# Fitting a minibinder to a DUSAM domain

The binder covered a largely helical surface on a DUSAM domain-containing protein from Archangiaceae, where aromatic and small side chains lay among charged ones.

Target sequence: MNEPHDWDKVLGLYARLERNEAIEPNADVHALCRRVARDVAISDDDAERALLTTQGTETLVREMRRRIFEGSRRLSRAFAESDRRKKSGDVAGAREVLEGVLAVEIVPLYRQHATTMLDYVDDPED

Starting binder, 78 residues: KKRRRRRRKERRALIEIIAIVLDEDDDEDDEEDEDEDDEDGDDDSELMKEIREFMKQAKDPDSLMRKIFEIIVKLVQD

Co-folded model of the target and the binder:
């Protein structure tokens, strides 16, 4: 296992908050939060404002975790349902499921994955 | 052709794992399942070997799902 992914580090910070443990407000934590805020479509201005205080930092970590948590479940359900529909021959329904993700998802990575699967859904099964 | 069939099999297996992870996340019951499905004699790709090792060590469903999404996307792009 290589160095933990940035998102895994934020999930770790969230776990500390849930144990009522403090997050150290150091430069590494702030840099991490800025990177992940961008990853989950939180503006630089909102992230900088949050990082001015301990409570703001905690709120930011919780919001980033929320977007990661909800987005992963949304995408997972969509991948499973789209595949089920494609296996049954319902390609249009498989597309609709993935399009439903793009209608509500703001996290760029999750949108990118949904778009890639949409491009693939039309490829014939062997 | 063998490579394409293996990629499709791997993709479908990964999607099934995602569905299982979602179901366990709701229940909080963690029953140890024996996985009996791997004696078909196919060589696993380095990606699938990495995923299997990650699954043994992963304690956070979101980390696992993120890795699986990445692999699924790579499989469909190739």

Binder helix 1 ran along the target from R73 to K87 and also met Y120. Binder helix 3 reached from target H5 and D8, across S72 and F79, to T116 and Y120. All structures and effects described here were predicted by modelling, and none was tested in the laboratory. Each mutant of the binder was made from, and compared with, the best design so far, called the incumbent.

## Helix 1 beside target Y120

The mutant R11->V came out ahead in the prediction and became the incumbent. Arginine had formed a salt bridge with target D83 and a hydrogen bond to Y120, while valine kept only the packing against Y120. A compact nonpolar side chain may have suited that ring better than a long, flexible, charged one.

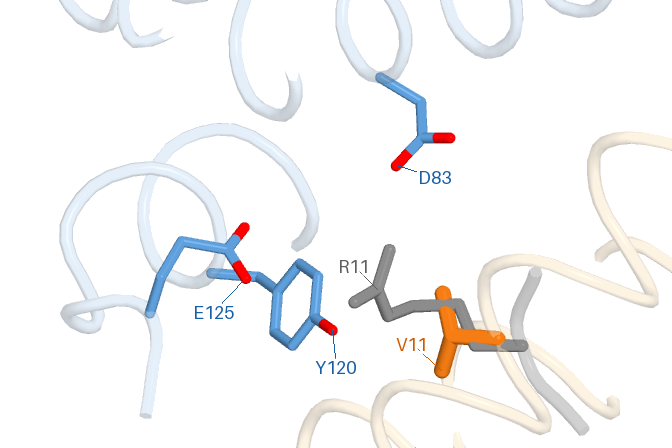
R11->V beside target D83, Y120 and E125, with the old side chain gray, the new one orange and target residues blue. These views use one predicted model apiece and draw its polar contacts as dashes; some don't hold up in repeat predictions, and the text doesn't count them.

## Along the two contact helices

With S63->T and Q77->F, predicted binding was much weaker. Threonine retained serine's hydrogen bond to target D8, and phenylalanine rested against target T116 as glutamine had. The contacts on helix 3 therefore did not explain the loss, and neither mutation was kept.

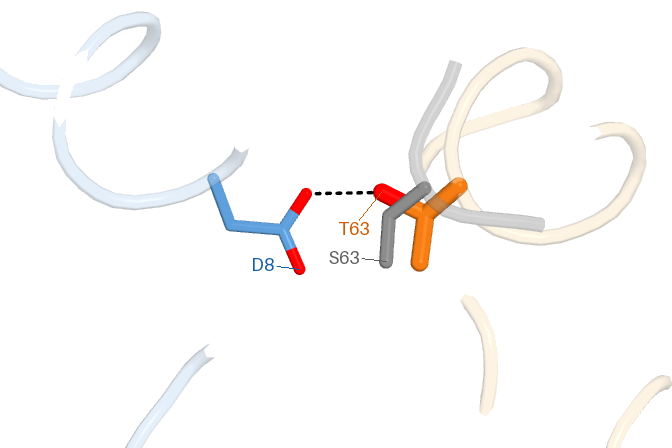
S63->T beside target D8.

Pairing L22->P with M65->Q greatly reduced predicted binding. Leucine had lain against target R73 and R77, while methionine had only grazed S72, R73 and S76. The mutant could not be placed reliably on the target. Proline, which lacks a backbone hydrogen-bond donor, may have disrupted helix 1, although its effect was not isolated.

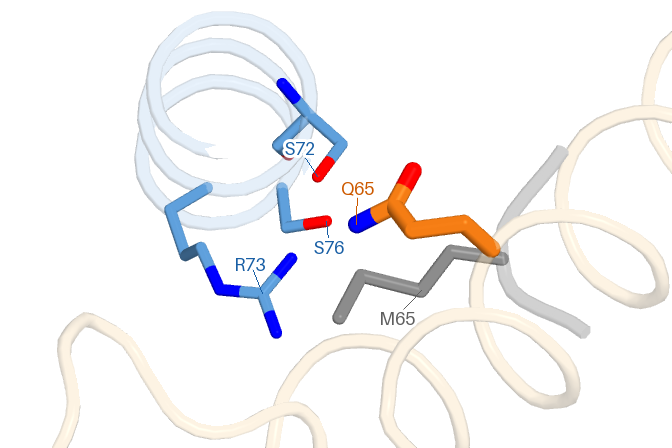
M65->Q near target S72, R73 and S76, with the mutant overlaid on the incumbent's pose.

R66->G came out far behind in the prediction. Arginine had touched target H5 and formed a salt bridge with D8, and without it the binding arrangement was uncertain. Glycine could supply neither interaction, and its flexibility may also have loosened helix 3.

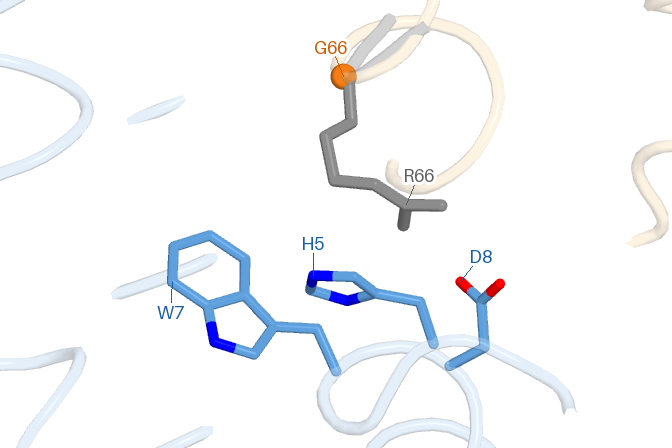
R66->G beside target H5, W7 and D8.

The double mutation I18->T and V73->T also left predicted binding much weaker. Isoleucine had contacted target S76, and valine had fitted against H113 and T116. No dependable complex emerged. Threonine's hydroxyl may have been costly to bury, but the loss could not be assigned to either site.

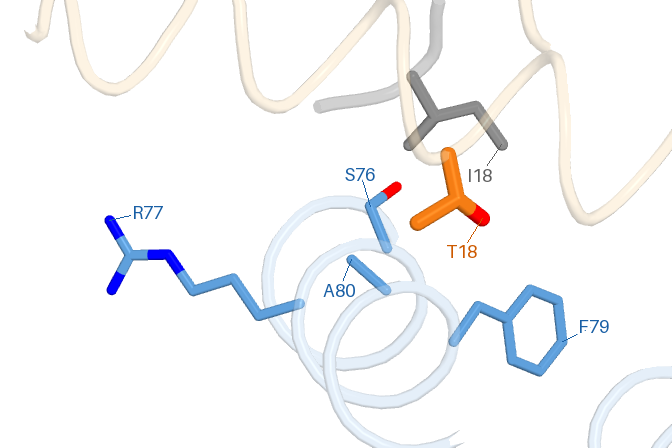
I18->T among target S76, R77, F79 and A80.

## Around target F79, T116 and Y120

V11->I left predicted binding essentially unchanged, so valine stayed. Both side chains leaned on target Y120, suggesting that this site accepted either branched hydrophobic residue and gained little from an extra carbon.

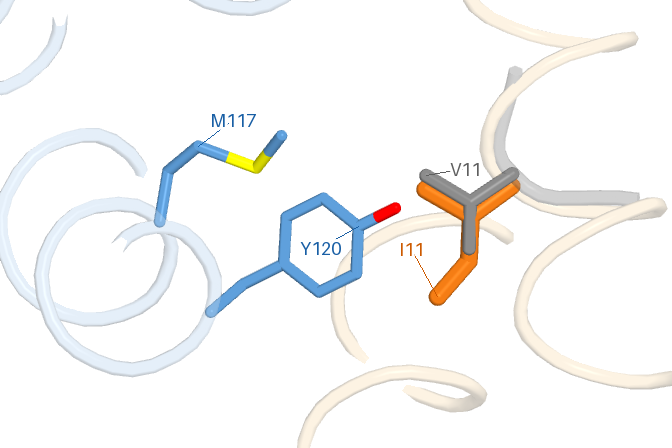
V11->I beside target M117 and Y120.

When I15->K was combined with P61->L, predicted binding was sharply reduced. Isoleucine had nestled against target F79, A80 and D83, whereas proline had merely brushed R73. The mutant's placement was unresolved. A charge in the closely packed site at binder position 15 was a plausible cause, though replacing the proline could also have altered helix 3.

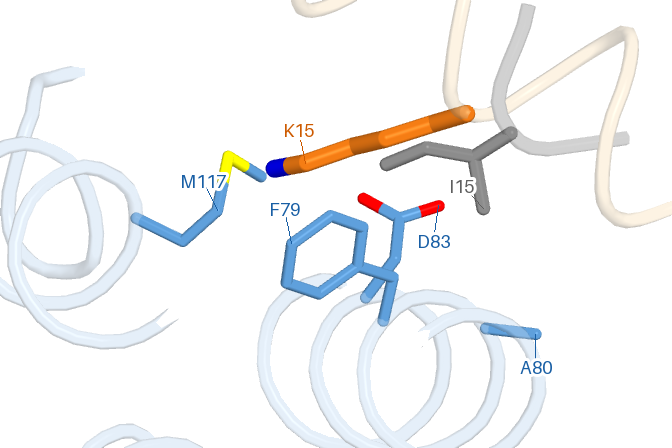
I15->K among target F79, A80, D83 and M117.

The mutant I72->N fell far behind in the prediction. Isoleucine had packed against target F79, and the asparagine version found no convincing position on the target. An amide was probably a poor substitute for hydrocarbon beside a ring that could not readily satisfy its hydrogen bonds.

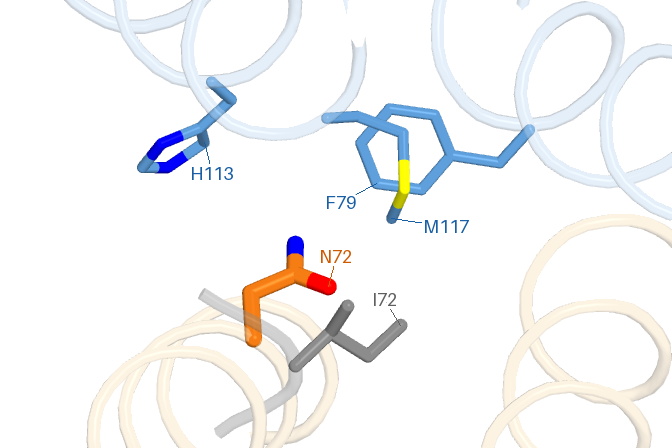
I72->N near target F79, H113 and M117, with the mutant overlaid on the incumbent's pose.

After R8->M, predicted binding was about the same, and arginine was retained. It had contacted target Y120, E125 and D126, with a salt bridge to E125. Methionine touched Y120 and D123, while binder R12 gained a hydrogen bond to target Y120 and binder I15 reached target M117. These gains may have offset the lost charge pair.

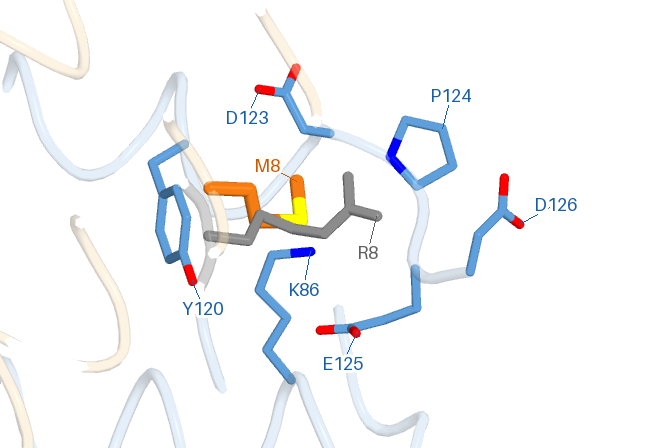
R8->M near target Y120, D123, E125 and D126.

Q77->N came out roughly level in the prediction and was not adopted. The shorter amide only skimmed target T116, where glutamine had packed, suggesting that this contact contributed little.

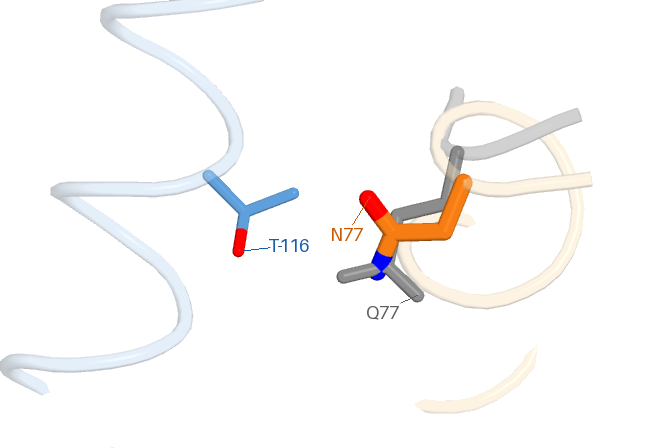
Q77->N beside target T116.

## The edges of the interface

Together, D26->E and D60->S improved predicted binding, and both entered the incumbent. Binder position 26 made no lasting target contact with either side chain, and loop position 60 remained in glancing contact with target L11. Elsewhere, binder R8 gained a hydrogen bond to the backbone of target E125, and binder D62 met target L11. The benefit may thus have been indirect, and neither mutation could be credited alone.

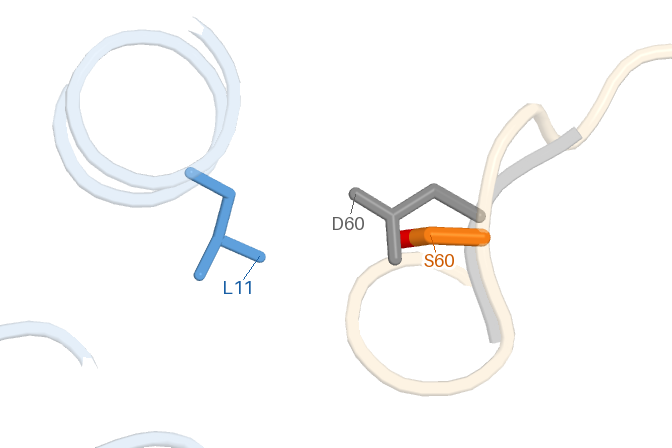
D60->S beside target L11.

Predicted binding was practically unchanged by R12->S, which was not kept. Arginine had lain against target D83 and K87 and formed salt bridges with D83 and E125. Serine instead hydrogen-bonded to D83 and K87, perhaps compensating for those bridges and for the loss of binder R8's backbone bond to target E125.

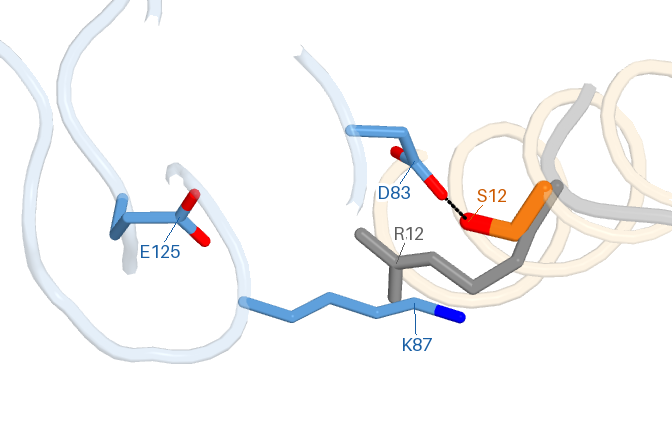
R12->S near target D83, K87 and E125.

R12->H likewise came out about even in the prediction, leaving the incumbent in place. Histidine preserved the packing against target D83 and K87 and hydrogen-bonded to D83, while binder R8 approached the like-charged target K86. Salt bridges from binder position 12 appeared dispensable.

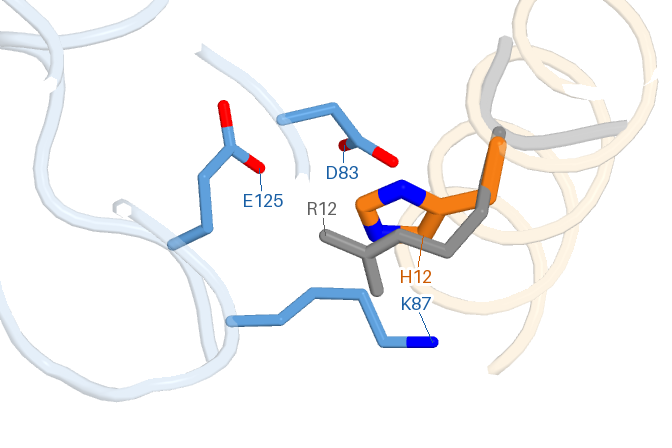
R12->H near target D83, K87 and E125.

With R12->F and V76->M, predicted binding was weaker. Phenylalanine touched only target K87, giving up the polar link to D83. Methionine extended valine's contact with target Y120 to T116 and M117. Binder R8 lost its backbone bond to target E125 and neared K86, and binder M65 left target S72. Either lost polar bonding or crowding by methionine could have been responsible.

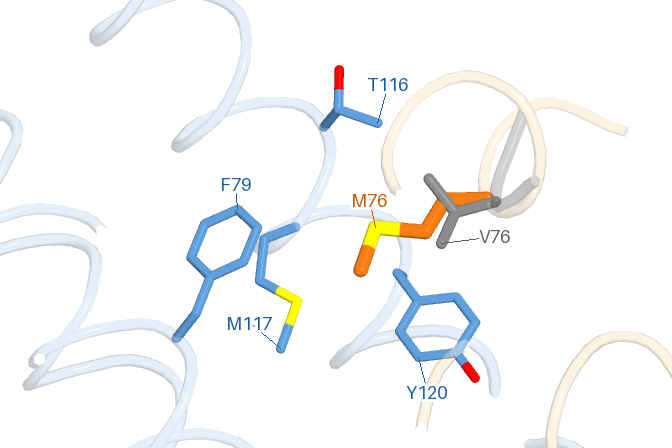
V76->M among target F79, T116, M117 and Y120.

## The middle of helix 1 and the start of helix 3

The combination of I15->S and R66->L came out far behind in the prediction. Serine touched target F79 and D83 in place of isoleucine's A80 and D83. Leucine met target W7 and Y110, abandoning arginine's H5 contact and D8 salt bridge. Other helix 3 contacts shifted, with binder F69 losing target H113 and binder V73 losing T116. Reduced nonpolar bulk and the missing charge pair may both have mattered.

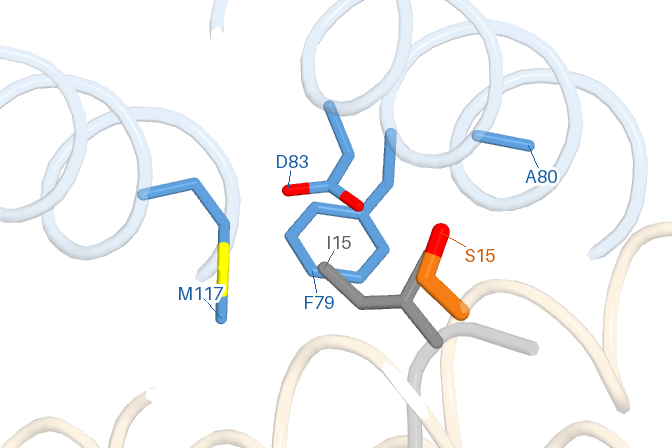
I15->S among target F79, A80, D83 and M117.

I18->Q with D62->E made little difference to predicted binding, and neither was carried forward. Glutamine rested on target S76 as isoleucine had. Glutamate kept aspartate's contact with target L11 but exchanged the R73 salt bridge for packing against I68 and F69, while binder R12 sat close to the like-charged target K87. Gains and losses may have cancelled.

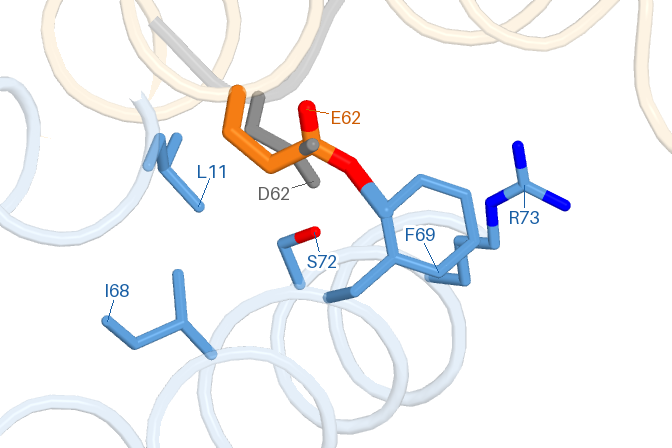
D62->E near target L11, I68, F69 and R73.

For I18->L with K59->P, predicted binding was stronger, and this mutant became the incumbent. Leucine packed against target F79, whereas isoleucine had met S76. Neither lysine nor proline at binder loop position 59 held a target contact. Leucine may have found a better hydrophobic partner and proline may have stiffened the loop, but their contributions were not separated.

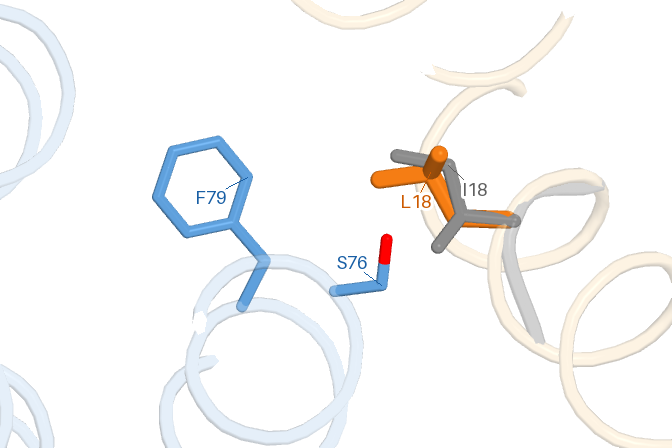
I18->L beside target S76 and F79.

## The interface as a whole

The best design carried R11->V, I18->L, D26->E, K59->P and D60->S. It came out far ahead of the starting binder in the prediction, with a confidently modelled interface.

Final sequence: KKRRRRRRKEVRALIEILAIVLDEDEDEDDEEDEDEDDEDGDDDSELMKEIREFMKQAPSPDSLMRKIFEIIVKLVQD

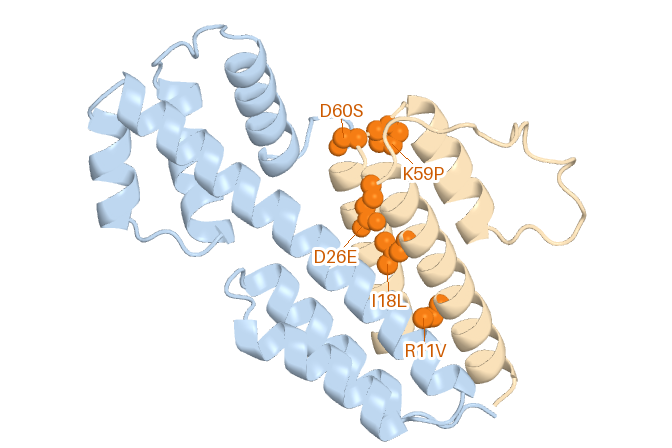
The final complex, with the target pale blue, the binder pale orange and side chains that differ from the start as orange spheres.

The predictions favored a hydrophobic center around target F79, built from binder I15, L18, F69 and I72, although F69 was never varied. Beside it, binder V73 covered target H113 and T116, while binder V76 and a valine or isoleucine at position 11 met target Y120. At the polar edge, they favored binder R66 paired with target D8. Binder position 12 accepted arginine, serine or histidine, each able to bond with target D83, while positions 8 and 77 tolerated methionine and asparagine respectively.

The clearest changes to avoid were asparagine at binder position 72 and glycine at 66. Lysine or serine at 15, proline at 22, threonine at 73 and phenylalanine at 12 or 77 were also suspect, though each appeared only alongside another mutation. Overall, the predictions favored intact helices that presented nonpolar side chains to the target's aromatic rings and polar partners to its D8 and D83.